Student: The target is azurin from Massilia, with this sequence: MKPPIHLAALAAFAVAASAHAATQQTLETSGFTVKIVQQCEEGNVTCDDVRYTGTSKKTGKAIKLRGKTMHSMAADGVTPGAFQGYVFRSGRVNYTVYADGRLVVTEGKKTLVNQRGEWK

The starting minibinder is: SNNYSEEFLDVVERVVTKIFVLFFFGDAETVEKLYEEVKKKLPKELGEDIVEMLKQVHAVTLTEEVLEEVSDWLKENMSLEDLKTFLKILKELQ

The two are predicted to dock like this:
């Protein structure tokens, strides 16, 4: 598929697009450029169709993943609470992108990435 | 047949995961070492086929579809014994 190419332009566009259209966000960490697009219609509390594109700054390799929004649990134990970020999985590798801008990647119990970045 | 044991499918999943991790995070030197170890430690014709497949995967964006193709290729071309050898090579490089 199409990898992200113009990071600075996409970051500015993603901020504008989030205000006007589909929710697009770009997270820049020291090692990665992460683009997140929620495919669900506006007004949904949760989304089970979130797209992740990550590019390693060291190697130039890109990965595309599918995932969902992550939420706290409300007091009733079943209703989604506050938005906390996004989760994506590929086999035994789990990607968590926290709302505060932290990227965590694990393979089973092993942490592969733990980097704080800036939303653009 | 398409009737794979639970152990076989588990090892395939582990191999696919290790290929992904090695390609996304590893540098060119590590990738070249993988090709060398595969040719050295697996039967000659199989090792050459694995390296060809790995080079094709390394050249493209990693997607769920690509990883599914790798999984299918492993199932169609490798015994459990050879998969375990391949998994050991991948683990030692990481």
């Amino acid at each position: 598929m199409k990898p992200p190419i113009h990071l600075a332009a996409l970051a500015a566009f993603a901020v504008a697009a989030s205000a006007h259209a589909a929710t697009q966000q770009t997270l820049e960490t020291s090692g990665f450029t992460v683009k997140i697009v929620q495919q669900c219609e506006e007004g949904n509390v949760t989304c089970d169709d979130v797209r992740y594109t990550g590019t390693s700054k060291k190697t130039g390799k890109a990965i595309k993943l599918r995932g969902k929004t992550m939420h706290s649990m409300a007091a009733d134990g079943v209703t989604p609470g506050a938005f906390q970020g996004y989760v994506f999985r590929s086999g035994r590798v789990n990607y968590t992108v926290y709302a505060d801008g932290r990227l965590v990647v694990t393979e089973g119990k092993k942490t592969l990435v733990n980097q704080r970045g800036e939303w653009k | 047949s398409n009737n794979y044991s639970e152990e076989f499918l588990d090892v395939v999943e582990r191999v696919v995961t290790k290929i992904f991790v090695l390609f996304f995070f590893g540098d060119a030197e590590t990738v070249e070492k993988l090709y060398e170890e595969v040719k050295k430690k697996l039967p000659k014709e199989l090792g050459e086929d694995i390296v060809e497949m790995l080079k094709q995967v390394h050249a493209v964006t990693l997607t769920e579809e690509v990883l599914e193709e790798v999984s299918d290729w492993l199932k169609e071309n490798m015994s459990l014994e050879d998969l375990k050898t391949f998994l050991k090579i991948l683990k030692e490089l990481q």

All structures and outcomes here are computed rather than measured, with each mutation's effect inferred from a prediction of the complex.

The first design is V57L/T61I. The binder's Val57 grazes the target's Lys61, and its loop residue Thr61 rests against the target's Ala62 and Lys64. What is the predicted verdict?

Tutor: Detrimental, so the starting design remains the template. Ile61 adds contact with the target's Ile63. Leu57 makes a backbone hydrogen bond to the target's Lys61 and touches its Leu7, while other binder residues also meet that N-terminal stretch. These added contacts don't explain the decline.

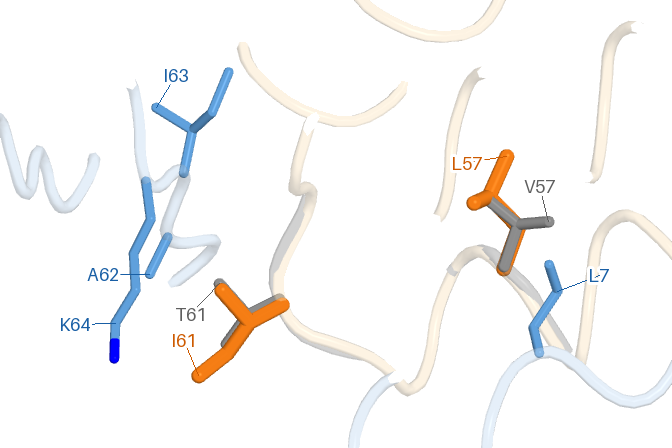
V57L/T61I near the target's Leu7, Ala62, Ile63 and Lys64, with old side chains gray, new ones orange and target residues blue. These views use one predicted model apiece and draw its polar contacts as dashes; some don't hold up in repeat predictions, and the text doesn't count them.

Student: Is F20Y/F24D predicted to be a downgrade? In the binder's first helix, Phe20 touches the target's Ile63, Val93 and Tyr95. Phe24 lies against the target's Phe32, Ser56 and Lys61 through Ile63, with a backbone hydrogen bond to Thr59.

Tutor: Yes, a downgrade. Tyr20 keeps the old partners and hydrogen-bonds to the backbone of the target's Ser90, but Asp24 has only a hydrogen bond to the target's Tyr95. The binder's Glu13 and Thr17 also lose bonds to the target's Arg92. A carboxylate probably suits this largely nonpolar patch poorly, though either mutation could contribute.

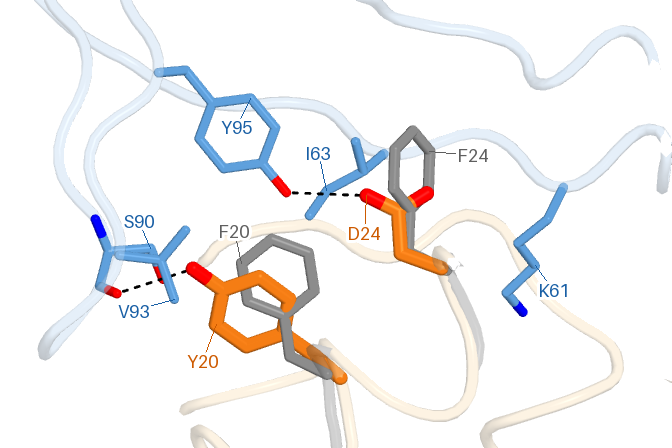
F20Y/F24D beside the target's Lys61, Ile63, Ser90, Val93 and Tyr95.

Student: The binder's Arg14 lies against the target's Arg92, positive beside positive. Do the predictions make R14K worth pursuing?

Tutor: Not for binding, which is expected to stay about the same. Lys14 still touches that arginine, although the binder's Thr17 loses its hydrogen bond there. The swap preserves charge and much of the length, which may be why little changes.

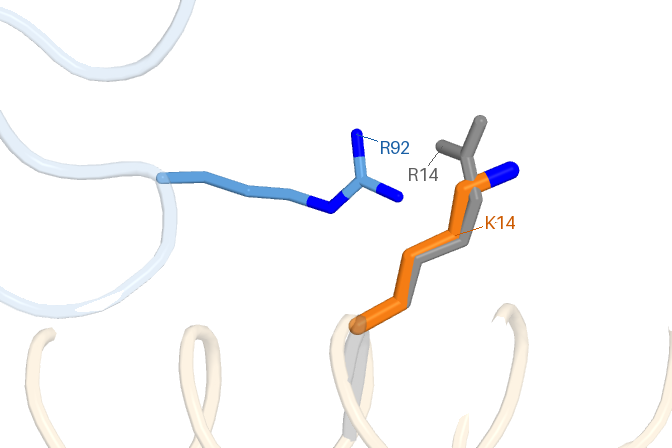
R14K beside the target's Arg92.

Student: The binder's loop residue Leu62 touches the target's Ile63 and pairs backbone to backbone with Ala62 and Lys64. The binder's Glu64 forms a salt bridge with the target's Arg66. Is L62V/E64I a predicted improvement or regression?

Tutor: A regression. Val62 keeps the same contacts, but Ile64 cannot form the salt bridge and only brushes the target's Lys64. The binder's Phe20 also comes away from its partners. The pair may disturb how the binder sits, but the two effects can't be separated.

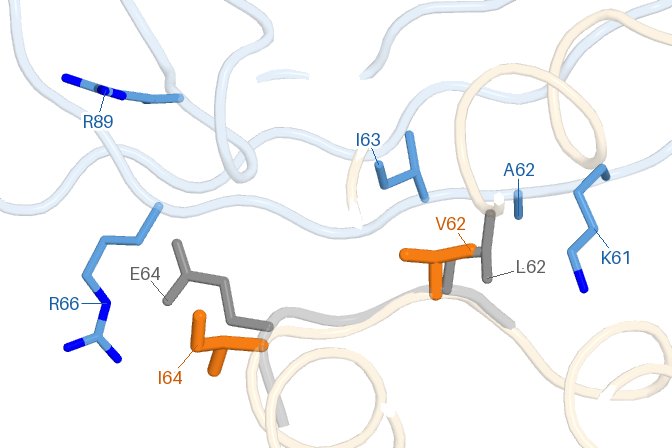
L62V/E64I near the target's Lys61, Ala62, Ile63, Arg66 and Arg89.

Student: F20I/F24M replaces the binder's rings that lie against the target's Ile63, Val93 and Tyr95 on one side and Phe32, Ser56 and Lys61 through Ile63 on the other. What is the computed verdict?

Tutor: Strongly beneficial, and this becomes the template. Ile20 touches the target's Ser90, and Met24 lies along its Lys61, Ala62 and Ile63. The binder's Val57 gains a backbone hydrogen bond to that lysine, while its Glu65 loses a salt bridge to the target's Arg66. Slimmer hydrophobic side chains may let the helix settle more comfortably, though neither mutation can take the credit alone.

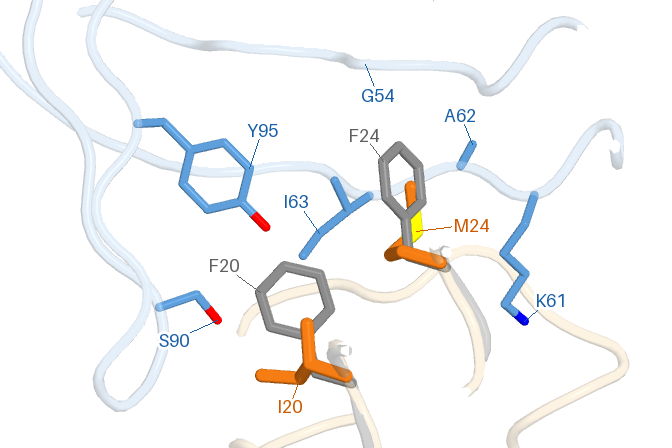
F20I/F24M near the target's Gly54, Lys61, Ala62, Ile63, Ser90 and Tyr95.

Student: The binder's Leu62 now touches the target's Lys61 as well as Ile63, and retains its backbone pairing. Should we expect L62F to be a downgrade?

Tutor: No, essentially a lateral move, so Leu62 stays. Phe62 makes the same contacts. This position probably works mainly through its backbone, which a larger side chain leaves available.

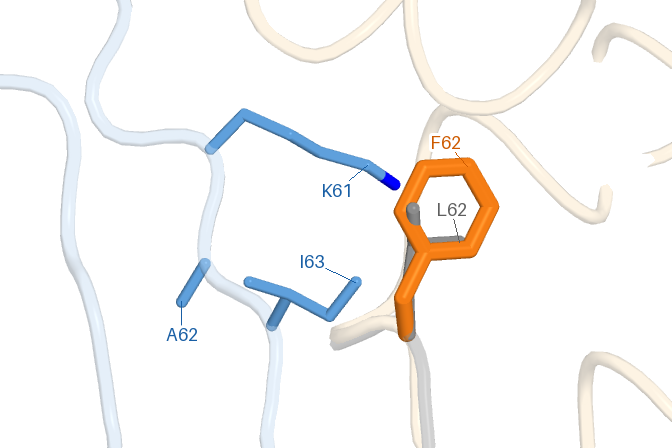
L62F beside the target's Lys61, Ala62 and Ile63.

Student: The binder's Lys18 lies against the target's Glu107 and forms a salt bridge with it. Is K18L worth pursuing?

Tutor: No, it is predicted to bind worse. Leu18 hardly reaches the glutamate. Losing the charge pair is the likely cause, since leucine offers an acidic neighbor nothing in return.

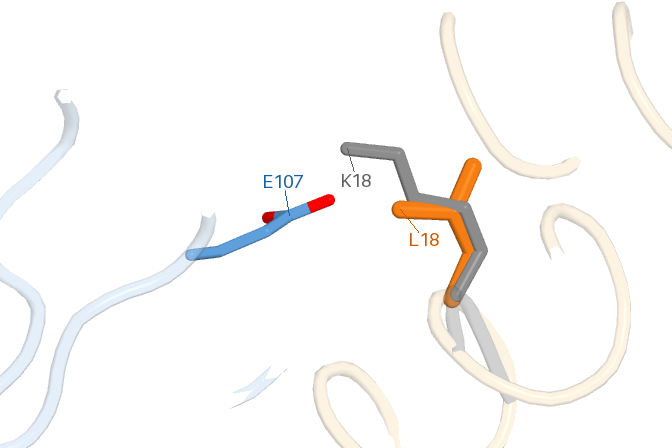
K18L beside the target's Glu107.

Student: The binder's Glu13 touches the target's Arg92 and forms a salt bridge with it. Is E13D modelled as an improvement or a regression?

Tutor: An improvement, and it joins the template. Asp13 keeps both interactions, so the contacts alone don't explain the gain. Perhaps the shorter side chain holds the charge in place with less flexibility to give up.

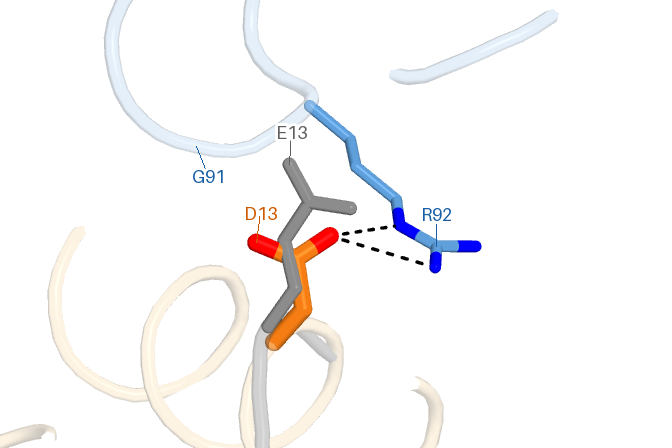
E13D near the target's Gly91 and Arg92.

Student: The binder's Met24 lies along the target's Lys61 through Ile63, and its Thr61 along the target's Ala62 through Lys64. What is the predicted verdict on M24H/T61D?

Tutor: Strongly detrimental. His24 shifts to the target's Phe32 and Ile63 and hydrogen-bonds to the backbone of Gly54. Asp61 trades its close fit along the strand for a salt bridge with the target's Lys64. The new polar bonds apparently fail to compensate for the lost nonpolar contact, though either mutation could dominate.

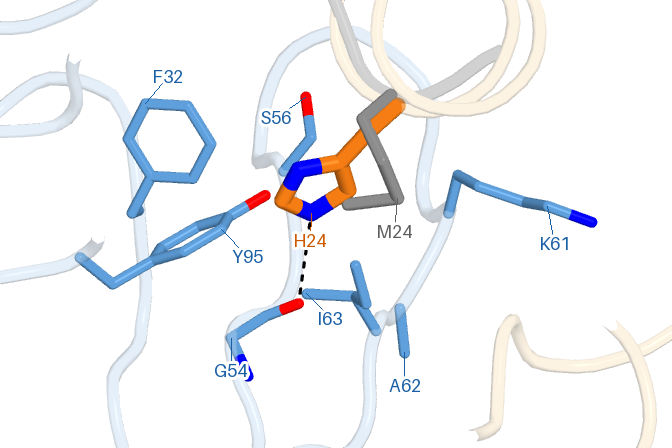
M24H near the target's Phe32, Gly54, Ser56, Lys61, Ala62, Ile63 and Tyr95.

Student: The binder's Thr17 sits against the target's Arg92 and Glu107 and hydrogen-bonds to the arginine's backbone. The binder's Val21 touches the target's Leu112. Is T17R/V21W a predicted downgrade?

Tutor: Yes, a large one. Arg17 forms a salt bridge with the target's Glu107 but brings positive charge beside Arg92 and loses the backbone bond. Trp21 reaches the target's Val105, Leu112 and Val113. Meanwhile the binder's Asp13, Arg14 and Lys18 lose close contact with their partners, suggesting that the added bulk displaces the helix.

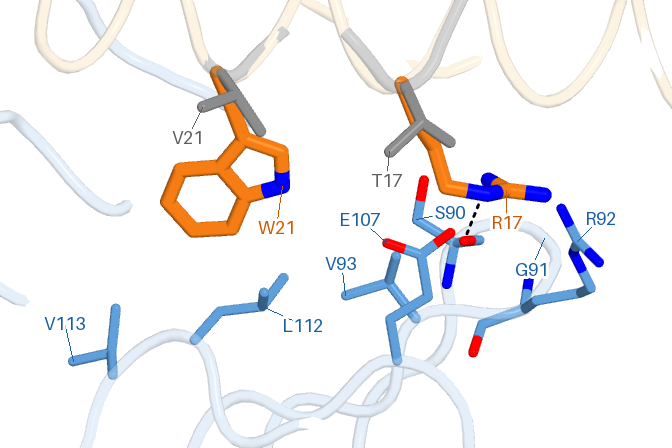
T17R/V21W near the target's Ser90 through Val93, Glu107, Leu112 and Val113.

Student: M24Q/T63N changes the binder's Met24, on the target's Lys61 through Ile63, and the binder's Thr63, which skims the target's Lys64. Is it worth pursuing?

Tutor: No, the prediction is weaker binding. Asn63 remains peripheral. Gln24 touches the target's Ile63 and hydrogen-bonds to the backbone of Ala62, but the binder's Phe23 and Val57 lose their hold on the target's Lys61. Glutamine is about methionine's size, so polarity is a plausible culprit, although Asn63 isn't ruled out.

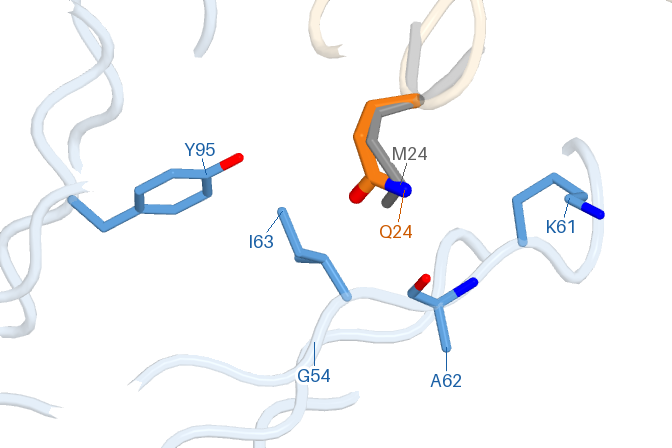
M24Q near the target's Gly54, Lys61, Ala62, Ile63 and Tyr95.

Student: The binder's Asp10 forms a salt bridge with the target's Arg92, and its Phe23 leans on the target's Lys61. Is D10N/F23K a computed improvement or regression?

Tutor: A severe regression. Asn10 retains only a hydrogen bond to the arginine, and Lys23 sits against the target's lysine. The binder's Val21 and Phe25 also lose the target's Leu112 and Val105, respectively. Both mutations make the binder more positive beside positive target residues, which may account for it.

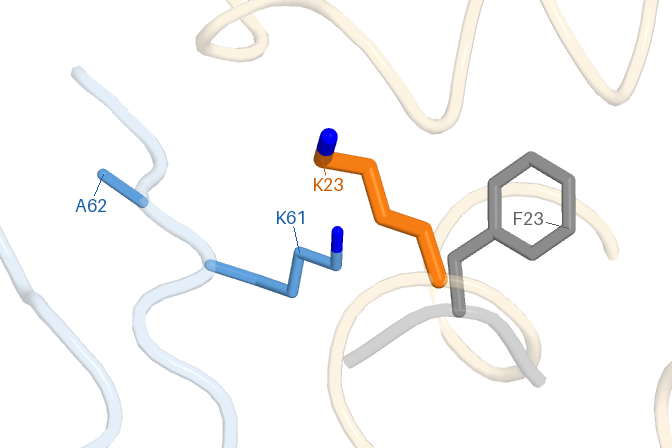
F23K beside the target's Lys61 and Ala62.

Student: The binder's Arg14 still adjoins the target's Arg92, and its His58 makes a backbone hydrogen bond to the target's Lys61. What is the predicted verdict on R14K/H58Y?

Tutor: Neutral, so neither is kept. Lys14 remains a like charge beside the arginine. Tyr58 preserves the hydrogen bond and adds contact with the target's lysine, to no evident benefit. A backbone bond presumably depends little on which ring is attached.

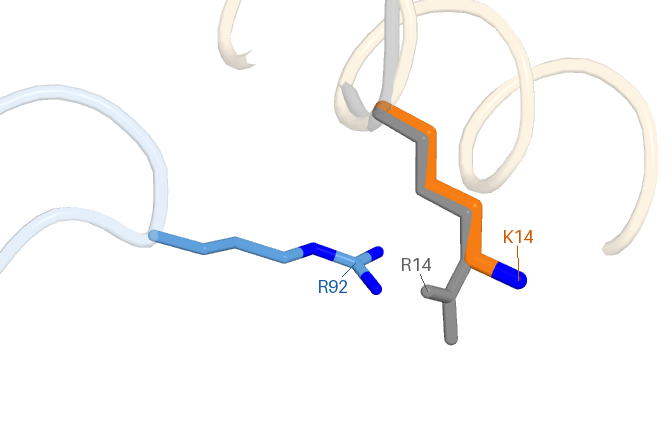
R14K near the target's Arg92.

Student: R14Y removes the binder's positive charge next to the target's Arg92. Should we expect a downgrade?

Tutor: No, essentially a lateral move, and Arg14 stays. Tyr14 rests against the target's arginine. The binder's Asp10 gains a backbone hydrogen bond to it, while Asp13 fits less closely. The like-charge pairing seems to cost little.

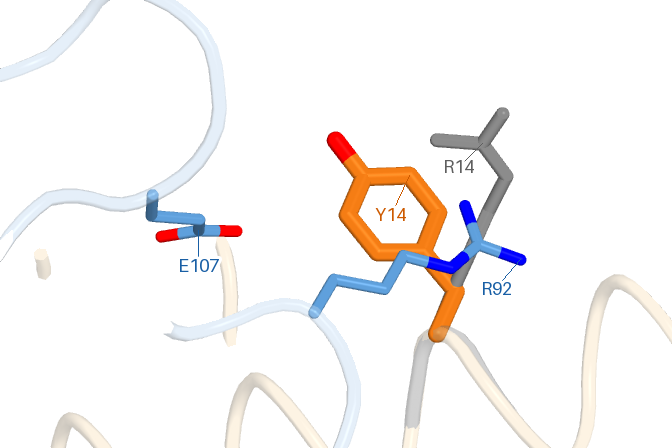
R14Y near the target's Arg92 and Glu107.

Student: Is T17R worth pursuing alone? It replaces the binder's threonine that touches the target's Arg92 and Glu107 and bonds to the arginine's backbone.

Tutor: No, it is predicted to bind far worse. Arg17 turns to the target's Ser90 and Gly91, hydrogen-bonding to the serine. The binder's Asp13 and Arg14 lose contact with the target's Arg92, including the aspartate's salt bridge. A long, positive side chain here probably disrupts that cluster, and it does harm even without Trp21.

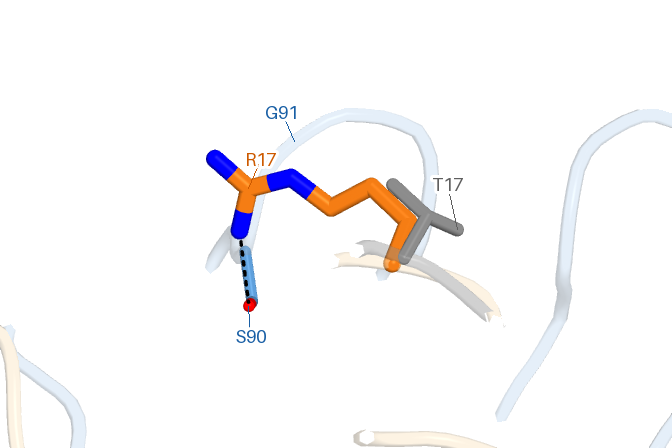
T17R beside the target's Ser90 and Gly91.

Student: T17D/E64A changes that same binder threonine at the target's Arg92, along with the binder's Glu64, which pairs with the target's Arg66. Is it a predicted improvement or regression?

Tutor: Neither; it performs on par, and the template stands. Asp17 keeps the backbone bond and forms a salt bridge with the target's Arg92, while the binder's Asp13 loses its own. Ala64 gives up the bridge to the target's Arg66. Position 17 seems to accept a short acid, and the Arg66 bridge may be dispensable, though opposing effects could cancel.

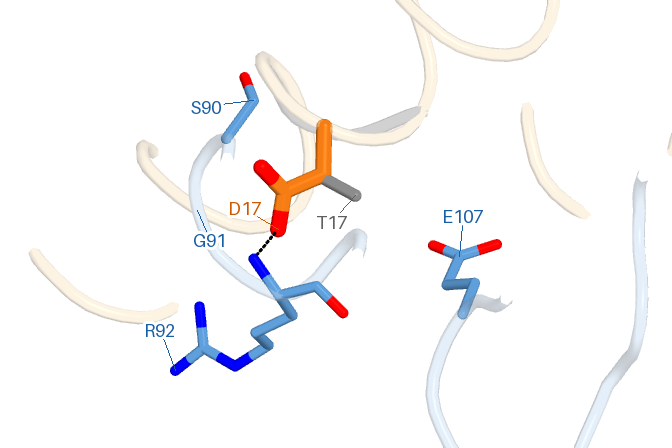
T17D near the target's Ser90, Gly91, Arg92 and Glu107.

Student: R14E reverses the charge of the binder's Arg14, which lies against the target's Arg92. What is the computed verdict?

Tutor: Neutral, so it isn't adopted. Glu14 only grazes the arginine and forms no salt bridge, though the binder's Asp10 gains a backbone hydrogen bond there. With lysine, tyrosine and glutamate all tolerated, position 14 probably contributes little.

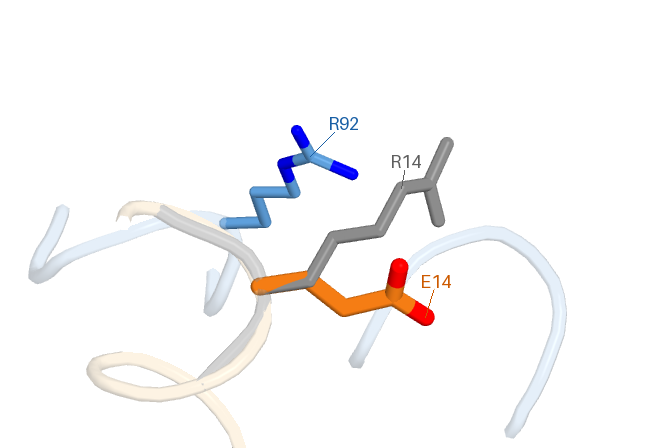
R14E near the target's Arg92.

Student: The binder's Asp13 nestles against the target's Arg92 in a salt bridge. Is D13W a predicted downgrade?

Tutor: Yes, a downgrade. Trp13 touches the target's Gly91 instead, and the binder's Phe25 loses the target's Val105. The likely problem is that a bulky neutral ring cannot supply the charge pairing that both glutamate and aspartate provide.

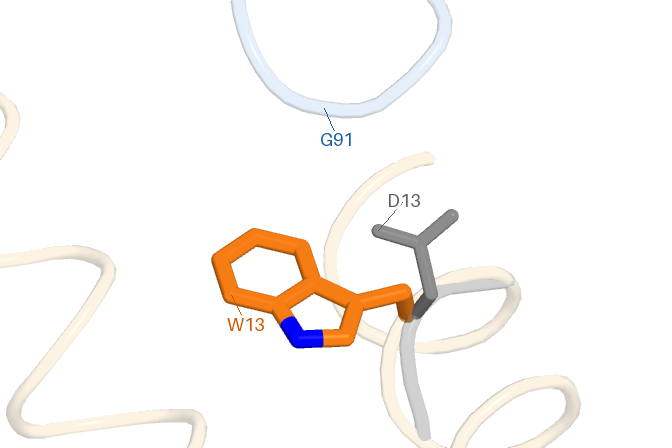
D13W beside the target's Gly91.

Student: The binder's Phe23 rests on the target's Lys61, and its Phe25 sits among the target's Phe32, Val105, Leu112 and Val113. Is F23Q/F25M worth pursuing?

Tutor: No, predicted binding is much worse. Gln23 still touches the lysine and adds a backbone hydrogen bond to the target's Thr59. Met25 leaves the hydrophobic cluster, with only a backbone hydrogen bond to the target's Lys58, and the binder's Met24 shifts too. Losing the ring from that cluster is a plausible cause, but Gln23 may share the blame.

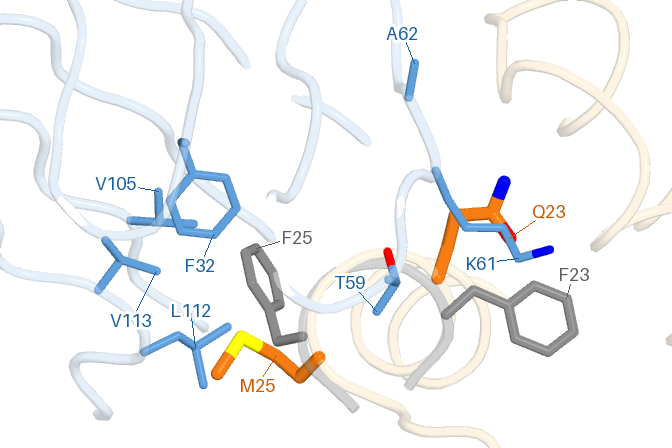
F23Q/F25M near the target's Phe32, Thr59, Lys61, Ala62, Val105, Leu112 and Val113.

Student: Which design comes out best overall?

Tutor: The template carrying E13D/F20I/F24M. It is predicted to bind far better than the start, with a confidently modelled interface. Its sequence is: SNNYSEEFLDVVDRVVTKIIVLFMFGDAETVEKLYEEVKKKLPKELGEDIVEMLKQVHAVTLTEEVLEEVSDWLKENMSLEDLKTFLKILKELQ

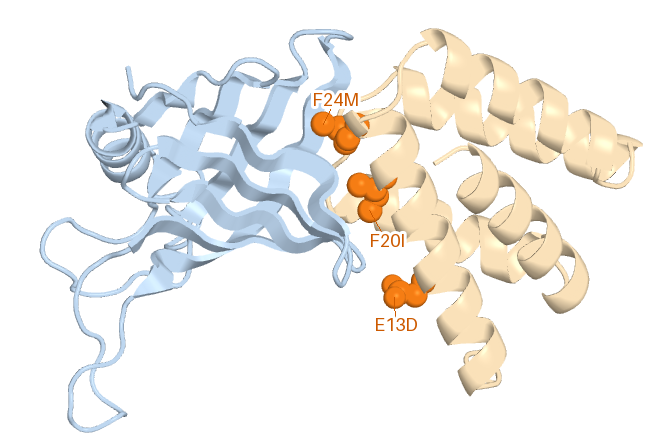
The final complex, with the target pale blue, the binder pale orange and the side chains at 13, 20 and 24 as orange spheres.

Student: So what does this target want from a binder?

Tutor: The predictions favor a first helix that matches two charged sites. The target's Arg92 is best served by acids at binder positions 10 and 13, with aspartate preferred at 13, and a short hydrogen-bonding residue at 17. The target's Glu107 favors lysine over leucine at binder position 18.

Farther along that helix, they favor hydrophobic side chains: Ile20 and Met24 as a pair, Val21 against the target's Leu112, Phe23 against its Lys61, and Phe25 in the cluster around its Phe32. The evidence for these comes only from paired mutations. Binder residues 57, 58, 60 and 62 hold the target's Lys61 to Lys64 strand through backbone hydrogen bonds, with room for an aromatic ring at 58 or 62. Position 14 is permissive.

The predictions argue against arginine at binder position 17, tryptophan at 13 and, less directly, polar replacements at 23 or 24. Extra contacts alone are no sign of better predicted binding here, since several designs gain them and still fare worse.